# Editing an antibody Fv against a bL9 C-terminal domain protein

The target was the large ribosomal subunit protein bL9 C-terminal domain-containing protein from Cytophagales bacterium CG12_big_fil_rev_8_21_14_0_65_40_12.

Target sequence: MLIHFGIAVLEIKTEAGDSGRIFEAVTTLQISDALKASSDIDVDRKKISFKGEVKNVGEYEAEIDLHKLVKKDVKFIVVAE

Starting Fv, numbered sequentially along each chain: VH: QVQLVQSGAEVKKPGSSVKVSCKASGGSISSNKLSWVRQAPGQGLEWMGWINPFFDKINYAQKFQGRVIITADESSNTAYMELNSLKSEDTAVYYCAKTNNSVTISPKGLTANYKEIWGQGTMVTVSS VL: DIVLTQTPLSLPVSLGDQASISCRSSQSLVDSNGNTYLHWYLQKPGQSPKLLIYKVSNRASGVPDRFSGSGSGTDFTLKISRVEAEDLGVYFCSQKSYRGQYTFGAGTKLELK

Modelled complex:
């Protein structure tokens, strides 16, 4: 279900409470590292932004600013470890 | 299961061009990068470049910059490699290869499960 | 550019032997995030190459545990604890540099004595 165009499944495992609230922030560095590992794409974390607040387990998108006129949305999932 | 099926063998004259196709089934040509690698008879492997259609990114090996054109056509689920100004030294089997992997990040670090699927190869012979 | 030097180029063995293949890089393969993208492939006669080991020591799916990879920095080793007939062929190391320029070693042919 987590198939994304141009990228494999991107998963962030972190501690979460019973409600699904995560205890540590998901960072753009984690997304940058995952893009390098999955797709061999080198993107400065400063070019990555989250589309909304990432406070719970769930599915999210990050916007990647590749060029002045080229932006891509990358899906990721946050799960409890 | 992803499969890559390449076009048939070709015989070319020096100075001409060749365009090898690589058709994917069981998965999208655009889902991750696709690489081209060649192997001259009795020789080792030589990377030529990759394309990642989702990110609109192409990376050519320096040796082939200016002579190789790698493209992908999502509607036909097919990638192409075109090599121009052929010389006898370009006689080789040409492979496409596609990475299918997943990445998990945890407090303990980054884990990747790498899978690669290779096409069957396309023999290109360049002779006078 | 990064050069990978494999030794030996030919490795004659008997079935059941332990085999060891070396790959040495002209530069450190550790990237700025601490990752090492050094991979091993096996090409059996008449077949396409297949990924065997990725990132130094991780076995690809379906690869038997008699295969192990090790090393760091510039020196890497592939070991086969007990060679079987299906293991014969040519082994290549490969690397993915920061700038995305992939290279392969020249290959090591594992063959019967």
């Amino acid at each position: 279900m987590l198939i994304h165009f141009g990228i494999a499944v991107l998963e962030i495992k972190t501690e979460a409470g019973d409600s699904g609230r995560i205890f540590e922030a998901v960072t753009t560095l984690q997304i940058s590292d995952a893009l390098k590992a999955s797709s061999d794409i080198d993107v400065d974390r400063k070019k990555i932004s989250f589309k909304g607040e990432v406070k719970n387990v769930g599915e999210y998108e990050a916007e990647i600013d590749l060029h002045k006129l080229v932006k891509k949305d990358v899906k990721f999932i946050v799960v409890a470890e | 299961q992803v499969q890559l099926v390449q076009s048939g063998a070709e015989v070319k004259k020096p100075g001409s061009s060749v365009k090898v196709s690589c058709k994917a089934s069981g998965g999208s040509i655009s889902s991750n990068k696709l690489s081209w690698v060649r192997q001259a008879p009795g020789q080792g492997l030589e990377w030529m470049g990759w394309i990642n259609p989702f990110f609109d990114k192409i990376n050519y090996a320096q040796k082939f910059q200016g002579r190789v054109i790698i493209t992908a056509d999502e509607s036909s689920n097919t990638a192409y490699m075109e090599l121009n100004s052929l010389k006898s030294e370009d006689t080789a089997v040409y492979y496409c290869a596609k990475t299918n992997n997943s990445v998990t990040i945890s407090p303990k670090g980054l884990t990747a499960n790498y899978k690669e699927i290779w096409g069957q190869g396309t023999m290109v012979t360049v002779s006078s | 550019d990064i050069v990978l030097t494999q030794t030996p180029l030919s490795l004659p063995v008997s079935l059941g032997d332990q085999a060891s293949i070396s790959c040495r890089s002209s530069q450190s393969l550790v990237d700025s995030n601490g990752n090492t993208y050094l991979h091993w492939y096996l090409q059996k006669p008449g077949q396409s190459p297949k990924l065997l080991i990725y990132k130094v020591s991780n076995r690809a799916s379906g690869v038997p545990d008699r295969f192990s990879g090790s090393g760091s920095g510039t020196d890497f080793t592939l070991k086969i604890s007990r060679v079987e007939a299906e293991d014969l062929g040519v082994y290549f190391c490969s690397q993915k540099s920061y700038r995305g320029q992939y290279t392969f070693g020249a290959g090591t042919k594992l063959e019967l004595k």

All structures and binding changes described here were computational predictions, unconfirmed by measurement.

## VH N113L

In the predictions, VH N113L seemed to leave affinity intact, so the starting design remained the current lead. Neither side chain at this CDR-H3 position made steady contact with the target.

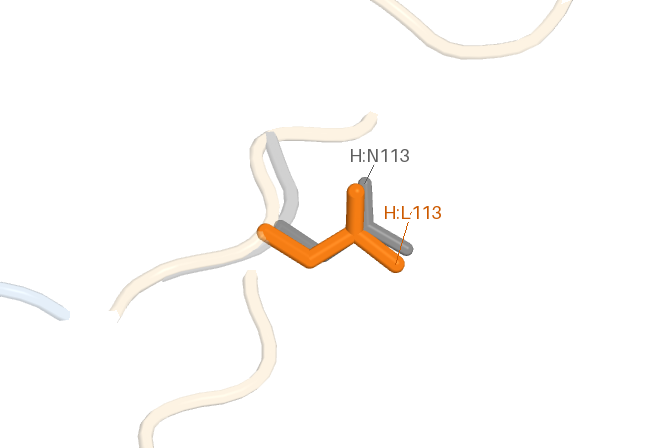
VH N113L, with the old side chain gray and the new one orange; target residues, blue in other close-ups, are too distant to appear. Here and below, any dashes link polar atoms that lie close in one sampled model; the description keeps to bonds found in a majority of the models.

## VH P107R

According to the model, VH P107R likely enhanced binding, and it was carried forward. The CDR-H3 proline had rested against target E81, whereas arginine formed a salt bridge with target E15. A positive charge probably suited these acidic surroundings.

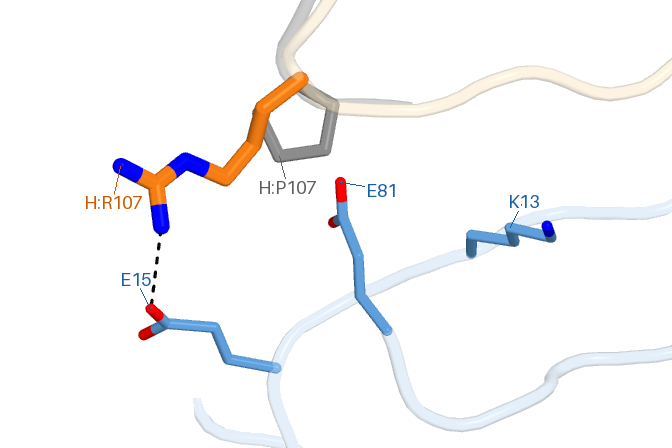
VH P107R with target K13, E15 and E81.

## VH T104S and A112V

Our calculations indicated that VH T104S with A112V favored complex formation, and both CDR-H3 edits were kept. Serine preserved the hydrogen bond to target E11 but gave up threonine's packing against E11 and K13. Valine added a hydrophobic contact with A37 on the target's helix. Neither edit was tested alone.

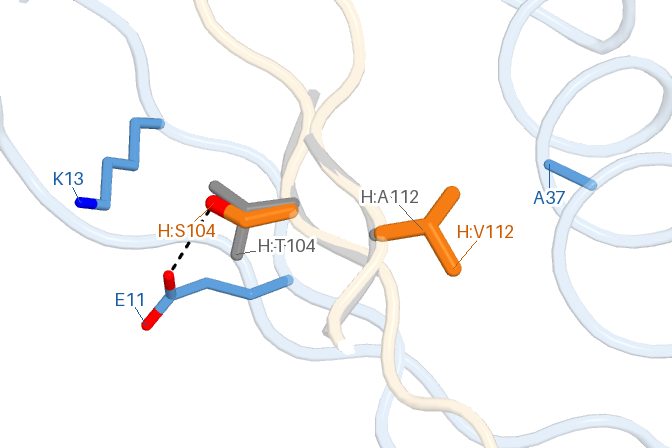
VH T104S and A112V with target E11, K13 and A37.

## VH Y114R and VL N33F

VH Y114R with VL N33F seemed to enhance predicted affinity, and this candidate became the current lead. The CDR-L1 phenylalanine lay against target D33, which asparagine had no longer been engaging. VH position 114 made no steady contact before or after. Hydrogen bonds also appeared from VH N100 and S102 to the target backbone, so the ring could not take sole credit.

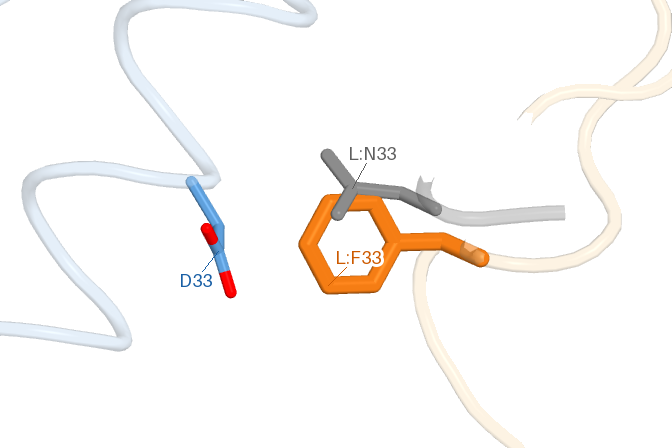
VL N33F with target D33, the old binder overlaid on the new pose.

## VH N113L and VL L29V

By the model's account, VH N113L with VL L29V likely enhanced binding, and both were retained. Neither position steadily touched the target, but VH S31 and N32 gained hydrogen bonds to the backbone of target G6, suggesting an indirect effect on loop shape. N113L had been neutral earlier, so the gain may have depended on L29V or the intervening edits.

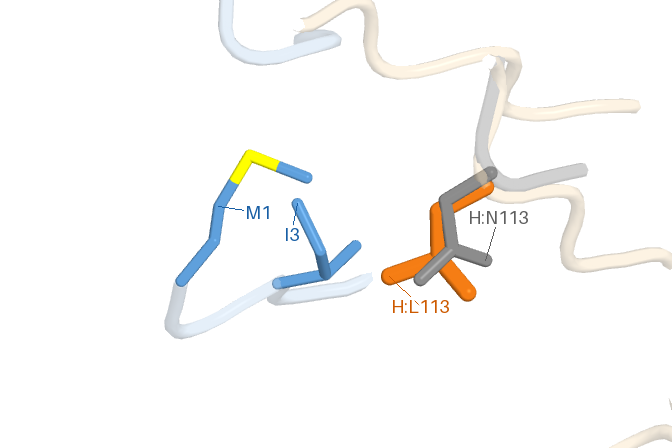
VH N113L with target M1 and I3.

## VH N101L and I117V

Our calculations indicated that VH N101L with I117V strongly disfavored complex formation, and the pair was dropped. Leucine still met target S38, but the backbone hydrogen bond there disappeared. The shorter valine lost isoleucine's contact with target F5. Either CDR-H3 loss could have mattered.

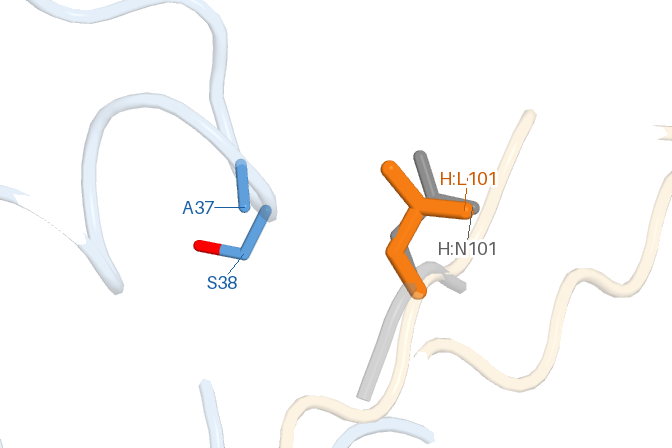
VH N101L with target A37 and S38.

## VH F55E and L113Y

VH F55E with L113Y seemed to diminish predicted affinity sharply, so the current lead stood. In CDR-H2, F55 had nestled among target L35, S39, I41, L66 and V74. Glutamate held none of these contacts, and the pose shifted, plausibly because burying a charge in a mostly hydrophobic patch is costly. VH position 113 still lacked steady contacts.

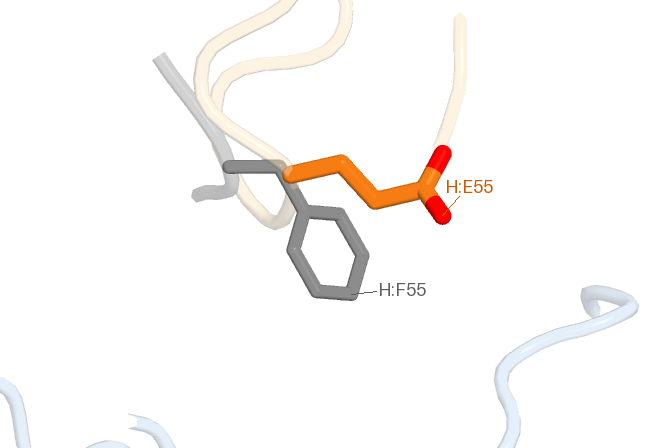
VH F55E, the old binder overlaid on the new pose, with no target residue near enough to draw.

## VL V30L and G100S

Judging from the model, VL V30L with G100S likely had no effect on binding, and the candidate was set aside. The CDR-L3 serine added a hydrogen bond to target D40, while VL position 30 stayed out of contact. A new hydrogen bond may only repay the cost of displacing water.

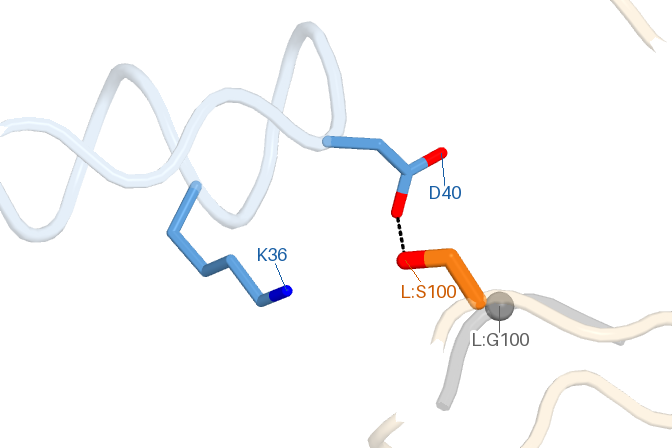
VL G100S with target K36 and D40.

## VH N32S and F54Y

Our calculations indicated that VH N32S with F54Y was neutral toward complex formation, and neither was adopted. In CDR-H2, tyrosine kept the contacts with target K72 and added a hydrogen bond to the backbone of target D73. In CDR-H1, serine lost asparagine's bond to target G6. Gain and loss may have cancelled.

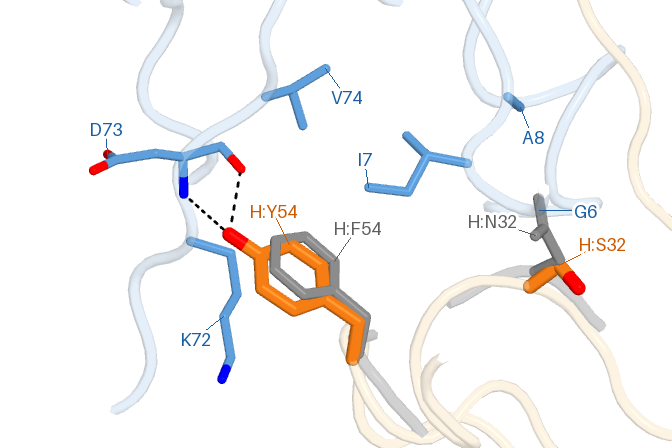
VH N32S and F54Y with target residues including G6, K72 and D73.

## VH S106T

VH S106T seemed to diminish computed affinity greatly and was discarded. The CDR-H3 serine had only grazed target K13 and E81. Threonine pressed against K13, while hydrogen bonds to target G6 and S38 vanished elsewhere. Its branched side chain may have disturbed the loop, but the local contacts did not explain so large a loss.

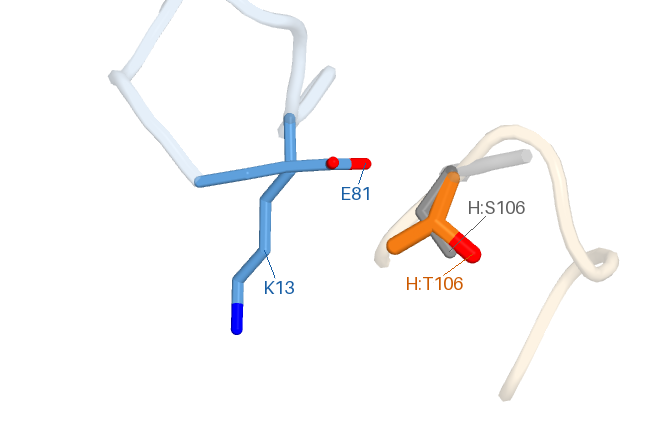
VH S106T with target K13 and E81.

## VH F55G and D56F

According to the model, VH F55G with D56F likely diminished binding, leaving the current lead unchanged. Glycine vacated the hydrophobic patch, merely brushing target I41. In a shifted pose, the new phenylalanine reached target H67 and V70. A ring one position along apparently could not replace the original.

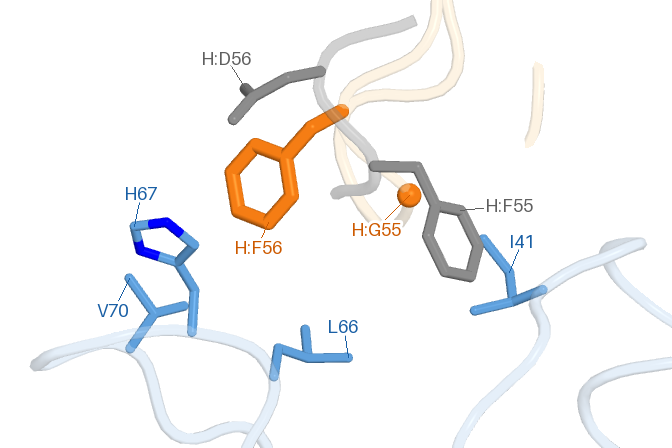
VH F55G and D56F with target I41, L66, H67 and V70, the old binder overlaid on the new pose.

## VH I105T and VL F33S

Our calculations indicated that VH I105T with VL F33S strongly disfavored complex formation, and both were rejected. Threonine kept the backbone pairing with target E11 and K13 but leaned on target I12 instead of Q30 and A34. Serine lost the ring's contact with target D33. Both smaller, polar residues thus withdrew from the helix, a plausible cause.

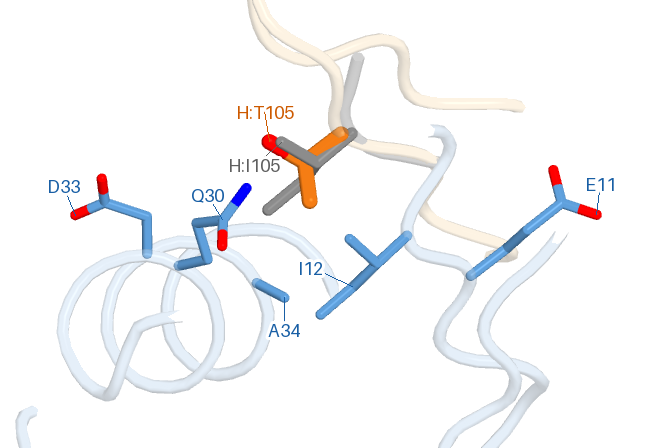
VH I105T with target E11, I12, Q30, D33 and A34.

## VH E116F

VH E116F seemed to diminish modelled affinity severely and was not kept. The CDR-H3 glutamate had scarcely reached target F5, and phenylalanine found no steady partner. Contacts changed elsewhere, including the loss of VH V2 against target F5, so glutamate may have supported the binder's own conformation.

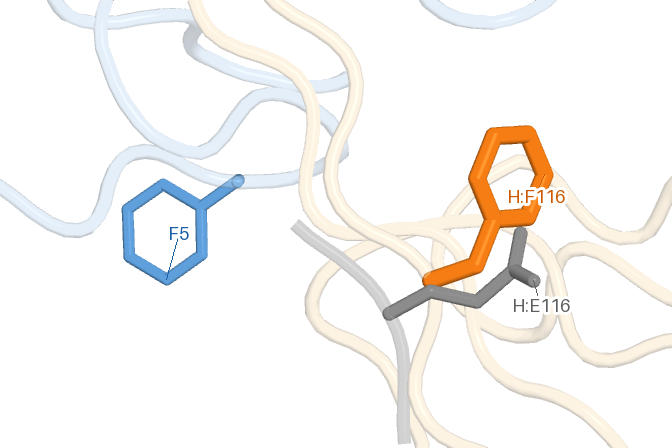
VH E116F with target F5.

## VH F55M and S102V

By the model's account, VH F55M with S102V likely diminished binding greatly, and the current lead stood. The edits removed the ring from the hydrophobic patch and the CDR-H3 hydroxyl that had bonded to the backbone of target V9. No reliable pose emerged, so the new contacts and each edit's share remained unknown.

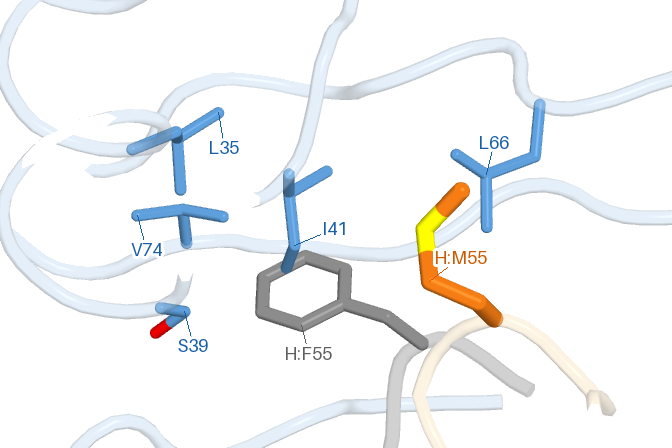
VH F55M with target L35, S39, I41, L66 and V74.

## VH S102D and I105K

Our calculations indicated that VH S102D with I105K strongly disfavored complex formation, and the pair was dropped. The pose moved: aspartate bonded to target H4 instead of V9, and the lysine backbone paired with target M1 instead of E11 and K13. Together, these charges appeared incompatible with the original strand pairing.

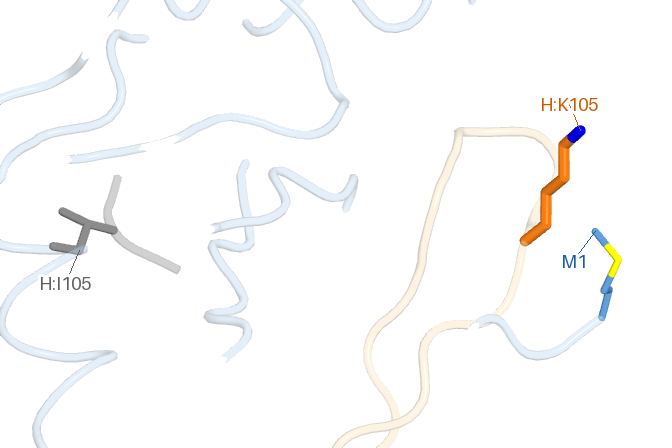
VH I105K with target M1, the old binder overlaid on the new pose.

## VH I105F

VH I105F seemed to diminish predicted affinity, so isoleucine stayed. Phenylalanine preserved the backbone pairing and the contacts with target Q30 and A34, adding I12 and D33. However, VH S31 and N32 lost their hydrogen bonds to target G6. The extra bulk may have improved local packing at the expense of overall fit.

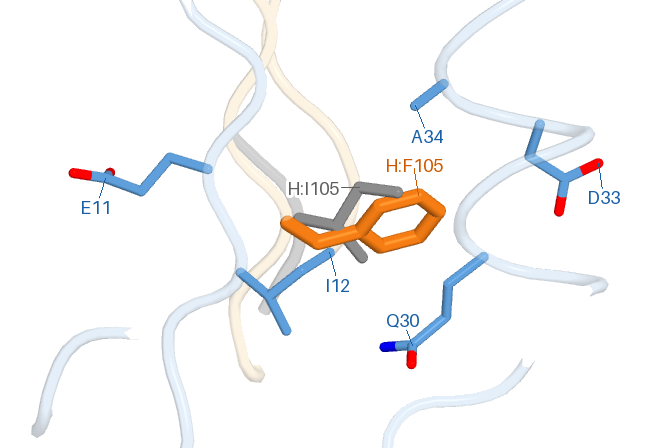
VH I105F with target E11, I12, Q30, D33 and A34.

## VH G109S and VL G100S

Judging from the model, VH G109S with VL G100S likely enhanced binding, and this candidate became the current lead. Unlike glycine, VL S100 hydrogen-bonded to target K36 and D40. VH position 109 remained out of contact, but nearby R107 gained contacts with target E24 and A25. Since G100S had been neutral alongside VL V30L, G109S may have contributed, perhaps by restraining CDR-H3.

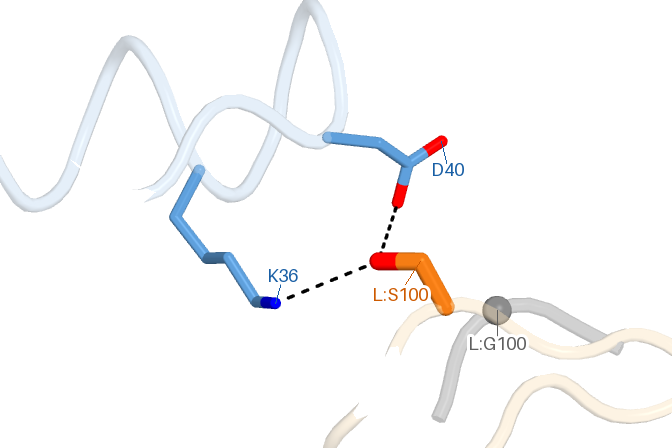
VL G100S with target K36 and D40.

## The final design

That last candidate was the best overall, predicted to bind far better than the start. It carried VH T104S, P107R, G109S, A112V, N113L and Y114R, with VL L29V, N33F and G100S.

Final sequence: VH: QVQLVQSGAEVKKPGSSVKVSCKASGGSISSNKLSWVRQAPGQGLEWMGWINPFFDKINYAQKFQGRVIITADESSNTAYMELNSLKSEDTAVYYCAKTNNSVSISRKSLTVLRKEIWGQGTMVTVSS VL: DIVLTQTPLSLPVSLGDQASISCRSSQSVVDSFGNTYLHWYLQKPGQSPKLLIYKVSNRASGVPDRFSGSGSGTDFTLKISRVEAEDLGVYFCSQKSYRSQYTFGAGTKLELK

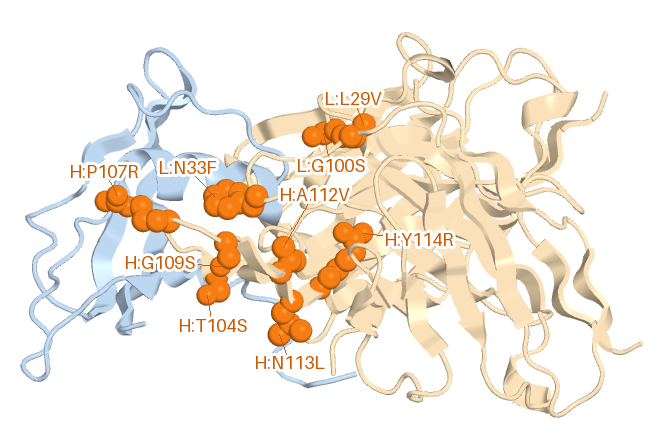
The final complex, with the target pale blue, the binder pale orange and the changed side chains as orange spheres.

## What the predictions favored

The predictions favored a CDR-H3 running along the target's V9 to K13 strand, paired through the backbones of VH V103 and I105. The preferred pattern combined these branched hydrophobic residues with serines at VH 102, 104 and 106, asparagine at VH 101 beside target S38, and arginine at VH 107 near acidic target residues.

They also favored phenylalanine at VH 55 in the hydrophobic patch, and nonpolar VH L110 and VL F33 against the helix. Target D40 drew positive charges from VH K33 and VL K96 and hydroxyls from VL S100 and Y102, while VH V2 and I117 helped cover target F5.

The clearest edits to avoid, each tested alone, were VH I105F, S106T and E116F. Candidates that replaced VH F55, made VH 105 polar or charged, or combined VH N101L with I117V were also disfavored, although paired edits left the individual causes uncertain.